Reshaping a minibinder against a GIY-YIG domain protein

The target, a GIY-YIG domain-containing protein from unclassified Elusimicrobiota: MFRIILSERRYRFQPEALRAHAPRRPGVYLLLAGDGGAPKVLYVGAAIPGRGETVYAALAGHLMGNLRPNKTDLLKHARDLYFEFLAEADVSAPEDYLDIAGALAARTPPCIKPPGKGLASGRYDSVSLEVS

The starting minibinder, 87 residues long: MSRRREYVSDEEDKRFLLRRRRRSSGEEDEFVERFIRRAAKNPKYTRGELKDMKRFIELELAGIDDPAAARRLRRRFRKLLKRLLNQ

Structure prediction before any mutation:
């Protein structure tokens, strides 16, 4: 069981908001459709050393076209793009962010699945979340 | 589960952008250098991506405390951007 806290707000997926709010540390992030009804998760990702590095760097990569889904991919599913991220989590090691991201994706399946590597560290048989 | 968290409004974005916080993380130069290396290997970007790239990297460069490092990285970035626009 992981105890997690998501960011207080959902921020616009744009350069100024990323620089102002996205953490420069490993973690989990979500890309979201705008507030035109029920929230829609477009993508769930994890940033760990060797894979995205930090939430900030990973989100910047998606925005500027260095990571898939890029902005063009995301705009096929939504007109307005936002992001949120893990503010706190009781992880033992950075790889745990893969498992947390996988569990979040299972709760609310994103429109766009992670490419290549999955969202699991292989350290756990099952993963559950307590979201505060 | 808690209720849906509040989206940042357009008014909040405008207020934040006008205030423009000068916060140096001390990691901007490493970020920009890593970005330039990675972007140099990508054969194509859309026009929208190049616009976002320019804006984003200029914000990062403004956060670099060392003026000599900022000038060096700005030169490298503009060289990269010129190449990408001419593809």
């Amino acid at each position: 069981m992981f105890r997690i806290i998501l960011s207080e707000r959902r921020y616009r997926f744009q350069p100024e908001a990323l620089r102002a709010h996205a953490p420069r540390r490993p973690g989990v992030y979500l890309l979201l459709a705008g507030d035109g009804g029920a929230p829609k998760v477009l993508y769930v990702g994890a940033a760990i050393p060797g894979r995205g590095e930090t939430v900030y760097a990973a989100l910047a990569g998606h925005l500027m076209g260095n990571l898939r889904p890029n902005k063009t991919d995301l705009l096929k599913h939504a007109r307005d793009l936002y992001f949120e991220f893990l503010a706190e989590a009781d992880v033992s090691a950075p790889e745990d962010y893969l498992d947390i991201a996988g569990a979040l994706a299972a709760r609310t399946p994103p429109c766009i699945k992670p490419p290549g590597k999955g969202l699991a560290s292989g350290r756990y048989d099952s993963v559950s979340l307590e979201v505060s | 589960m808690s209720r849906r968290r509040e989206y940042v409004s357009d008014e909040e974005d405008k207020r934040f952008l006008l205030r423009r916080r000068r916060r140096s993380s001390g990691e901007e130069d490493e970020f920009v250098e890593r970005f330039i290396r990675r972007a140099a290997k990508n054969p194509k970007y859309t026009r929208g991506e190049l616009k976002d790239m320019k804006r984003f990297i200029e914000l990062e460069l403004a956060g670099i405390d060392d003026p000599a490092a900022a000038r060096r990285l700005r030169r490298r970035f503009r060289k990269l951007l010129k190449r990408l626009l001419n593809q």

The site on the target had three parts: an arginine-rich stretch from L6 to R12, a helix from P15 to H21, and a largely hydrophobic patch around Y56, A60, L63 and M64, bordered by N66, K71 and T72. Every structure here, and every gain, loss or tie, was computed rather than measured.

Trial 1 made two replacements in the binder, L18->R and R20->Q, where neither old residue touched the target steadily. The pair seemed to help predicted binding and became the current lead. Neither new side chain held a steady contact either, so the contacts left the gain unexplained.

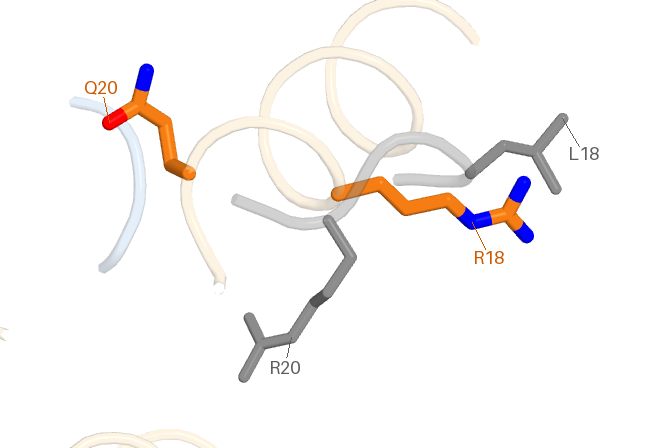
L18->R and R20->Q, with old side chains gray and new ones orange; target residues would be blue, but none is near enough to draw. Each close-up shows one of several predicted models, with close polar atoms joined by dashes; the discussion ignores those that don't recur across predictions.

Trial 2 tried E49->I in the binder's third helix, where the glutamate lay against the target's M64 and G65. Predicted recognition improved, and we kept the replacement. The pose shifted and I49 packed on the target's K71 and T72, whose nonpolar parts probably suited isoleucine.

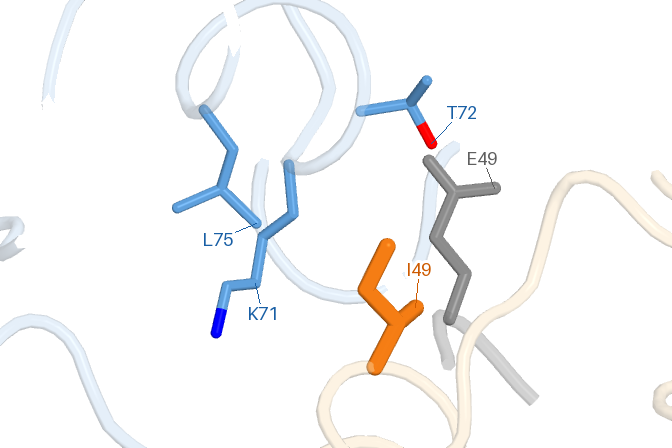
E49->I with the target's K71, T72 and L75.

Trial 3 combined E6->L, D13->E, L17->G and E60->Q. The three acids had formed salt bridges with the target's R10, R12 and R19, respectively, and L17 had touched its E16. What we saw was far looser predicted binding, with no reliable pose. Removing two charges and putting glycine in a helix could each have contributed.

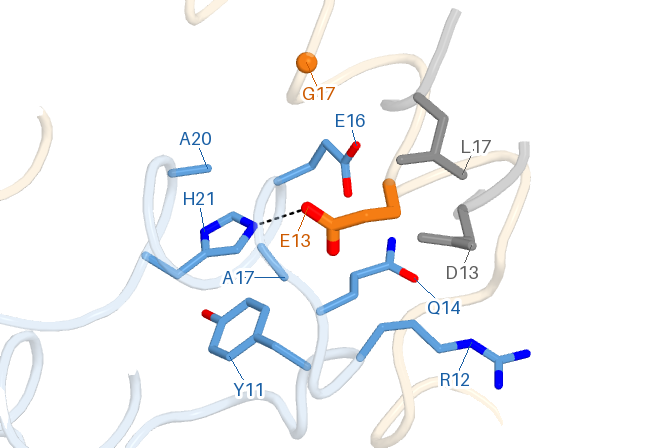
D13->E and L17->G near the target's R12, Q14 and E16.

Trial 4 paired E6->R with V8->E. Both old residues made backbone hydrogen bonds with the target's R10; E6 also paired with its charge, while V8 packed on the target's R9 and Y11. In silico, affinity fell sharply. R6 found a salt bridge with the target's E84, but E8 lacked the valine's packing, a plausible cost, and the pose moved.

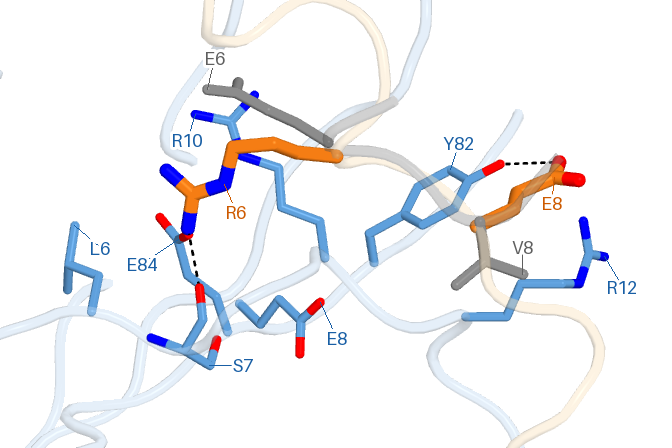
E6->R and V8->E near the target's S7, R10 and E84.

Trial 5 shortened an acid without steady target contacts, E28->D. This seemed not to matter for predicted binding, and the current lead stayed. The aspartate made no lasting contact either.

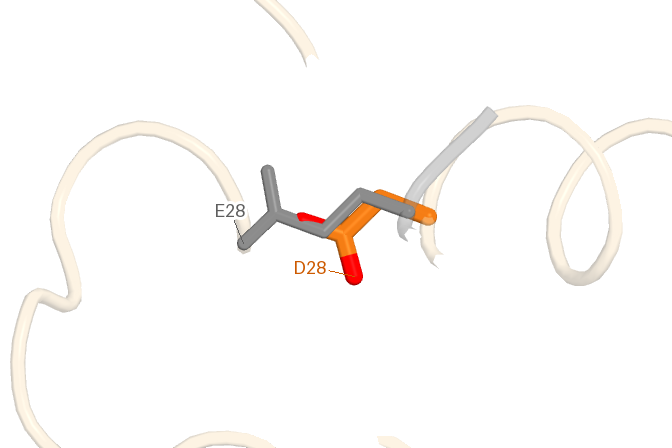
E28->D, with no target residue near enough to draw.

Trial 6 brought together E6->R, E28->D, N42->I and T46->S. Only E6 had engaged the target, at R10. Modelled recognition improved, and all four entered the current lead. R6 kept the backbone bond to R10 and, despite that nearby positive charge, bridged to the target's E84 and hydrogen-bonded with S7 and R9. The other three made no steady contact, though the binder's Y45 gained bonds to the target's backbone at M64 and G65. No replacement could be credited alone, but the result pointed to V8->E as the likelier problem in trial 4.

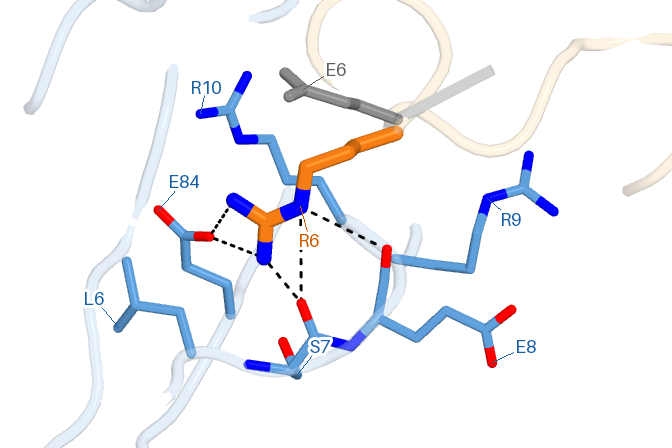
E6->R with the target's S7, R9, R10 and E84.

Trial 7 tested D65->A, at a binder loop position with no lasting target contact. Predicted binding held steady, and we did not keep it. The alanine likewise stayed clear of the target.

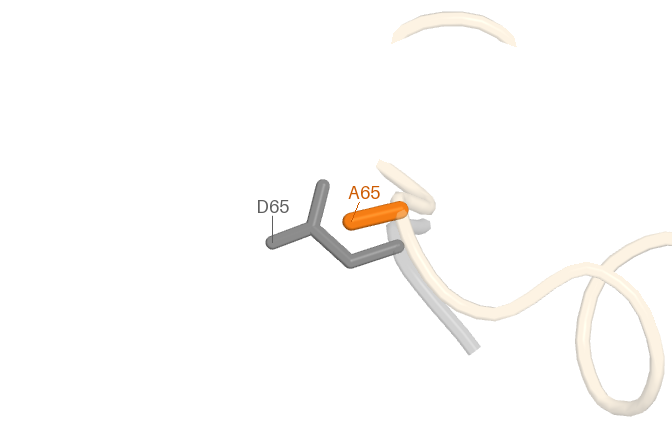
D65->A, with no target residue in drawing range.

Trial 8 made Y45->T, replacing the tyrosine that bonded to the target's backbone at M64 and G65. Computed affinity declined steeply. Threonine held no steady contact and the pose shifted; it also carries a hydroxyl, but presumably lacked the reach.

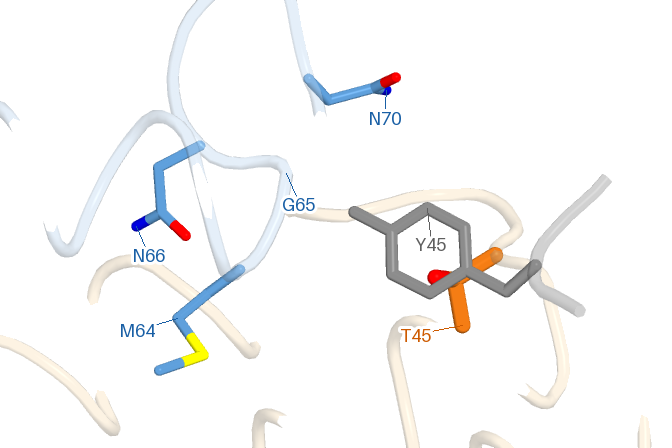
Y45->T beside the target's M64, G65 and N66.

Trial 9 restored four starting residues: R6->E, R18->L, I42->N and I49->E. R6 had bridged to the target's E84 and I49 had packed on K71 and T72, while the other two made no steady contact. The set seemed to hurt predicted binding badly. In a shifted pose, E6 paired with the target's R9 and E49 bonded to N70. Losing the isoleucine's packing probably contributed, given trial 2.

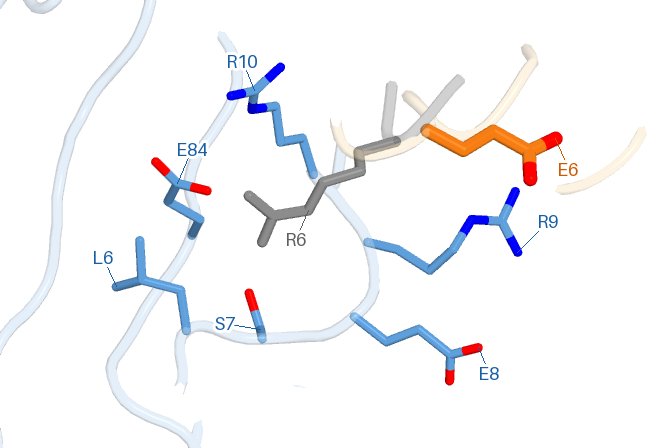
R6->E with the target's R9, R10 and E84.

Trial 10 tried S24->G, in a binder loop, where the serine had no steady partner on the target. Predicted recognition roughly equalled that of the current lead, which we retained. The glycine found no partner either.

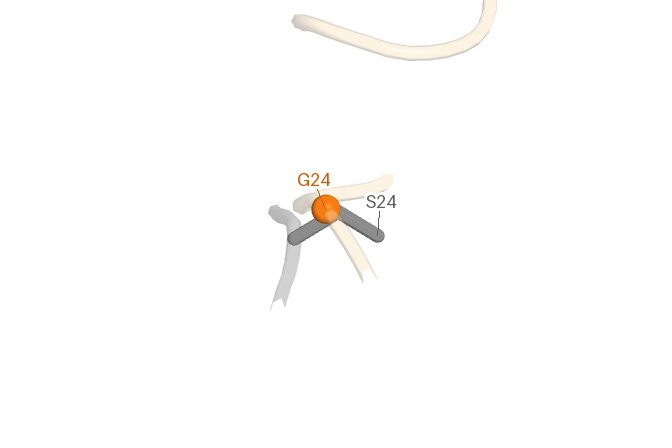
S24->G, with no target residue close enough to show.

Trial 11 introduced L59->K, where the leucine packed on the target's P15, E16 and R19. Modelled binding became far looser, and no dependable pose emerged. Lysine might have paired with E16, but this spot apparently needed nonpolar packing, and R19 may have repelled it.

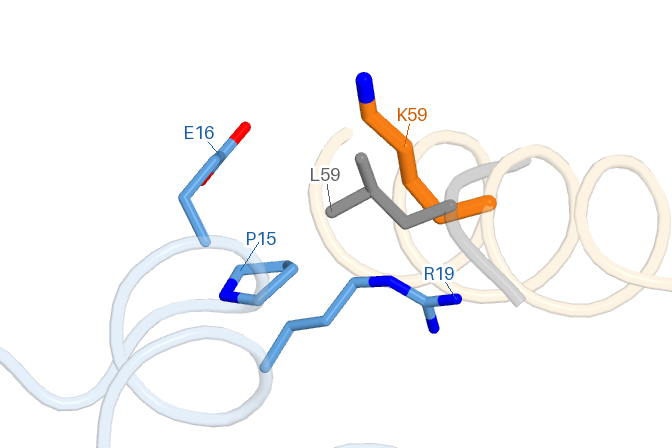
L59->K with the target's P15, E16 and R19.

Trial 12 paired R38->Q with E58->D, neither old residue being in steady contact with the target. In silico, affinity dropped a long way. Q38 bonded to the target's N66 and D58 made no lasting contact, while the binder lost Y45's backbone bonds and D13's salt bridge with R12. Those indirect losses may have outweighed the new bond.

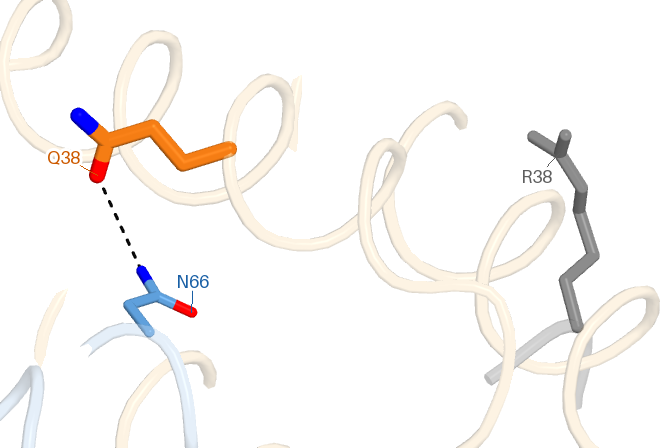
R38->Q beside the target's N66.

Trial 13 combined I49->A, D52->E, R55->Y and L80->E. On the target, I49 had packed on K71 and T72, D52 had paired with K71, R55 with E16, and L80 had covered M64 and N66. Together the replacements seemed to do great harm to predicted binding, leaving no reliable pose. Less hydrophobic packing and a lost charge pair were both plausible causes.

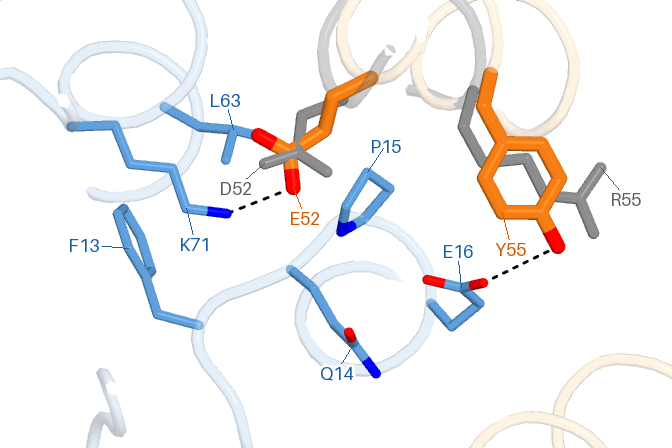
D52->E and R55->Y near the target's P15, E16, L63 and K71.

Trial 14 made D10->E, lengthening an acid that paired with the target's R12. Computed recognition was about equal, so the current lead stood. The glutamate held no steady contact, suggesting that this salt bridge was dispensable, perhaps because the binder's D13 also served R12.

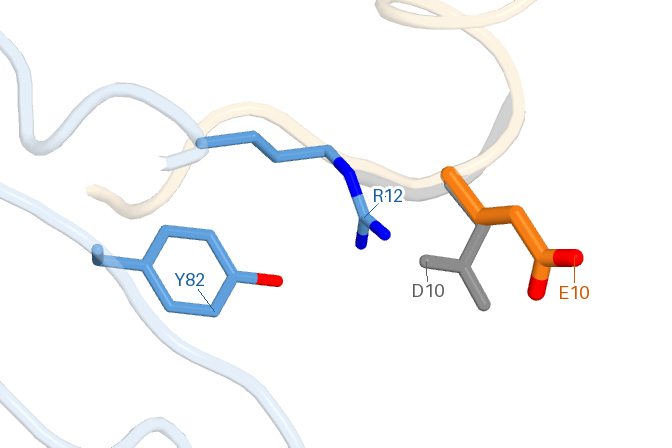
D10->E with the target's R12 and Y82.

Trial 15 tried R15->E, F16->R, G63->A and L81->Y. F16 had packed on the target's E16, A17 and A20, G63 had grazed R19, and the others had no steady contact. We saw much looser predicted binding. The pose shifted, with R16 against the target's A20 and H21, while the other three positions gained nothing. Arginine may have covered the alanine-rich surface less well than a ring.

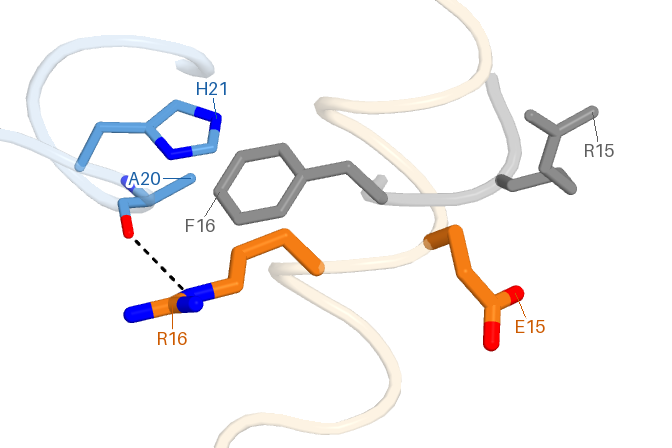
R15->E and F16->R near the target's A20 and H21.

Trial 16 combined F16->R, L17->S, L59->F and L80->F. F16, L17 and L59 had packed along the target's P15 to A20 helix, and L80 on M64 and N66. Modelled affinity fell far below the current lead's. R16 again moved toward the target's H21, whereas the other three kept their partners. That made F16->R a recurring suspect, though it was never tested alone.

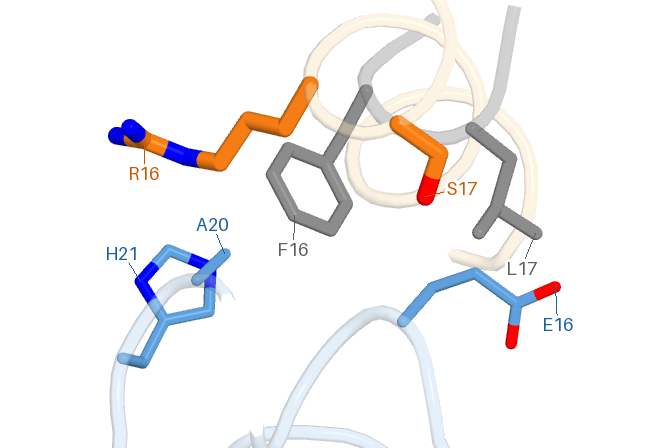
F16->R and L17->S with the target's E16, A20 and H21.

Trial 17 paired D13->T with R38->Q. D13 had formed a salt bridge with the target's R12 and a hydrogen bond with Q14; R38 had no steady partner. The pair seemed to hurt predicted binding severely. In a shifted pose, T13 lay on the target's E16 and A17, and Q38 only brushed N66. The lost charge pair was a plausible cause, but R38->Q had also featured in trial 12's decline.

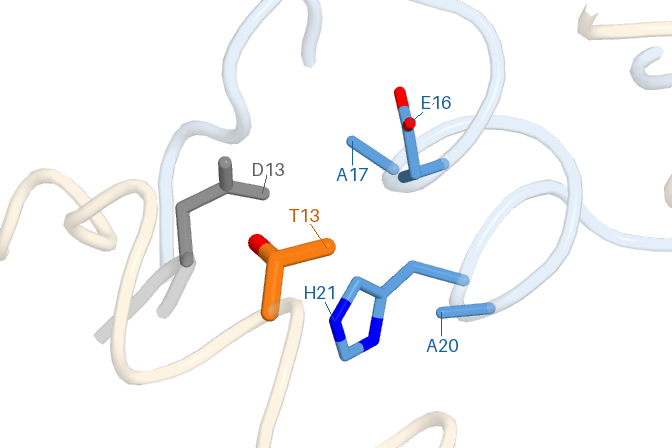
D13->T near the target's E16, A17, A20 and H21.

Trial 18 made D52->Q, where the aspartate packed on the target's P15 and L63 and paired with K71. Predicted recognition was poorer. Q52 touched the target's Q14 and P15 and hydrogen-bonded to K71, but a neutral amide was probably a weaker partner for lysine than an acid.

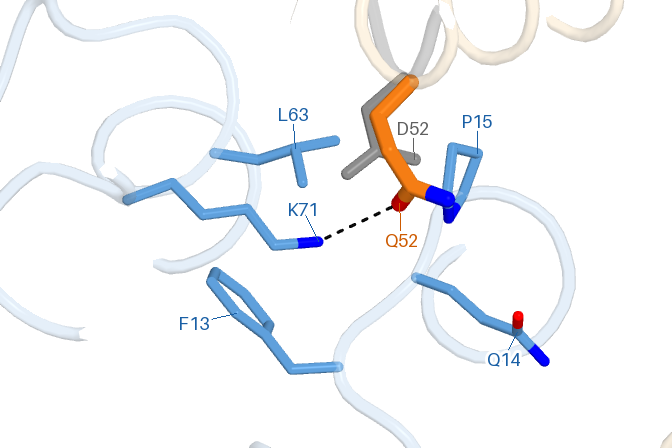
D52->Q with the target's Q14, P15, L63 and K71.

The best design overall came from trial 6 and carried E6->R, L18->R, R20->Q, E28->D, N42->I, T46->S and E49->I. Its modelled interface was confident, and it was predicted to bind far better than the start.

Its sequence: MSRRRRYVSDEEDKRFLRRQRRRSSGEDDEFVERFIRRAAKIPKYSRGILKDMKRFIELELAGIDDPAAARRLRRRFRKLLKRLLNQ

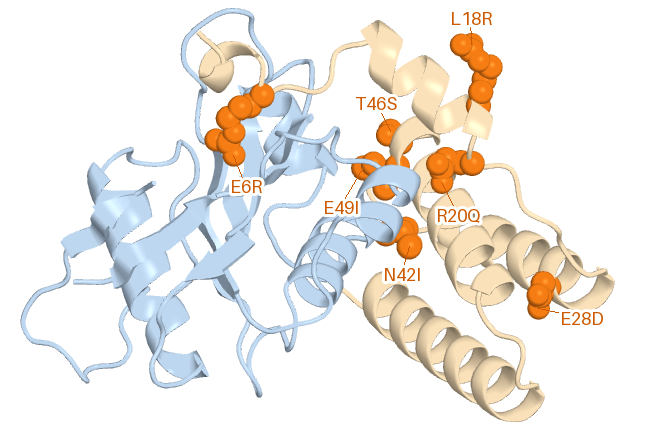
The final complex, with the target pale blue, the binder pale orange, and side chains that differ from the start as orange spheres.

What did this target want? From single replacements, the predictions favored isoleucine at binder position 49 against the target's K71 and T72, an acid at 52 for K71, leucine at 59 against P15, E16 and R19, and a tyrosine at 45 long enough to reach the backbone of M64 and G65. The binder's M53, F56 and L80 covered M64 in the model, and R55 and E60 paired with the target's E16 and R19, though none was tested alone.

Less firmly, from combined replacements, the predictions favored arginine at binder position 6 for the target's E84, valine at 8 against R9 and Y11, aspartate at 13 for R12, phenylalanine at 16 over A17 and A20, and keeping the binder's R38. Positions 10, 24, 28 and 65 tolerated the replacements tried. Above all, they argued against putting charge where nonpolar side chains packed, shortening Y45, or neutralizing D52.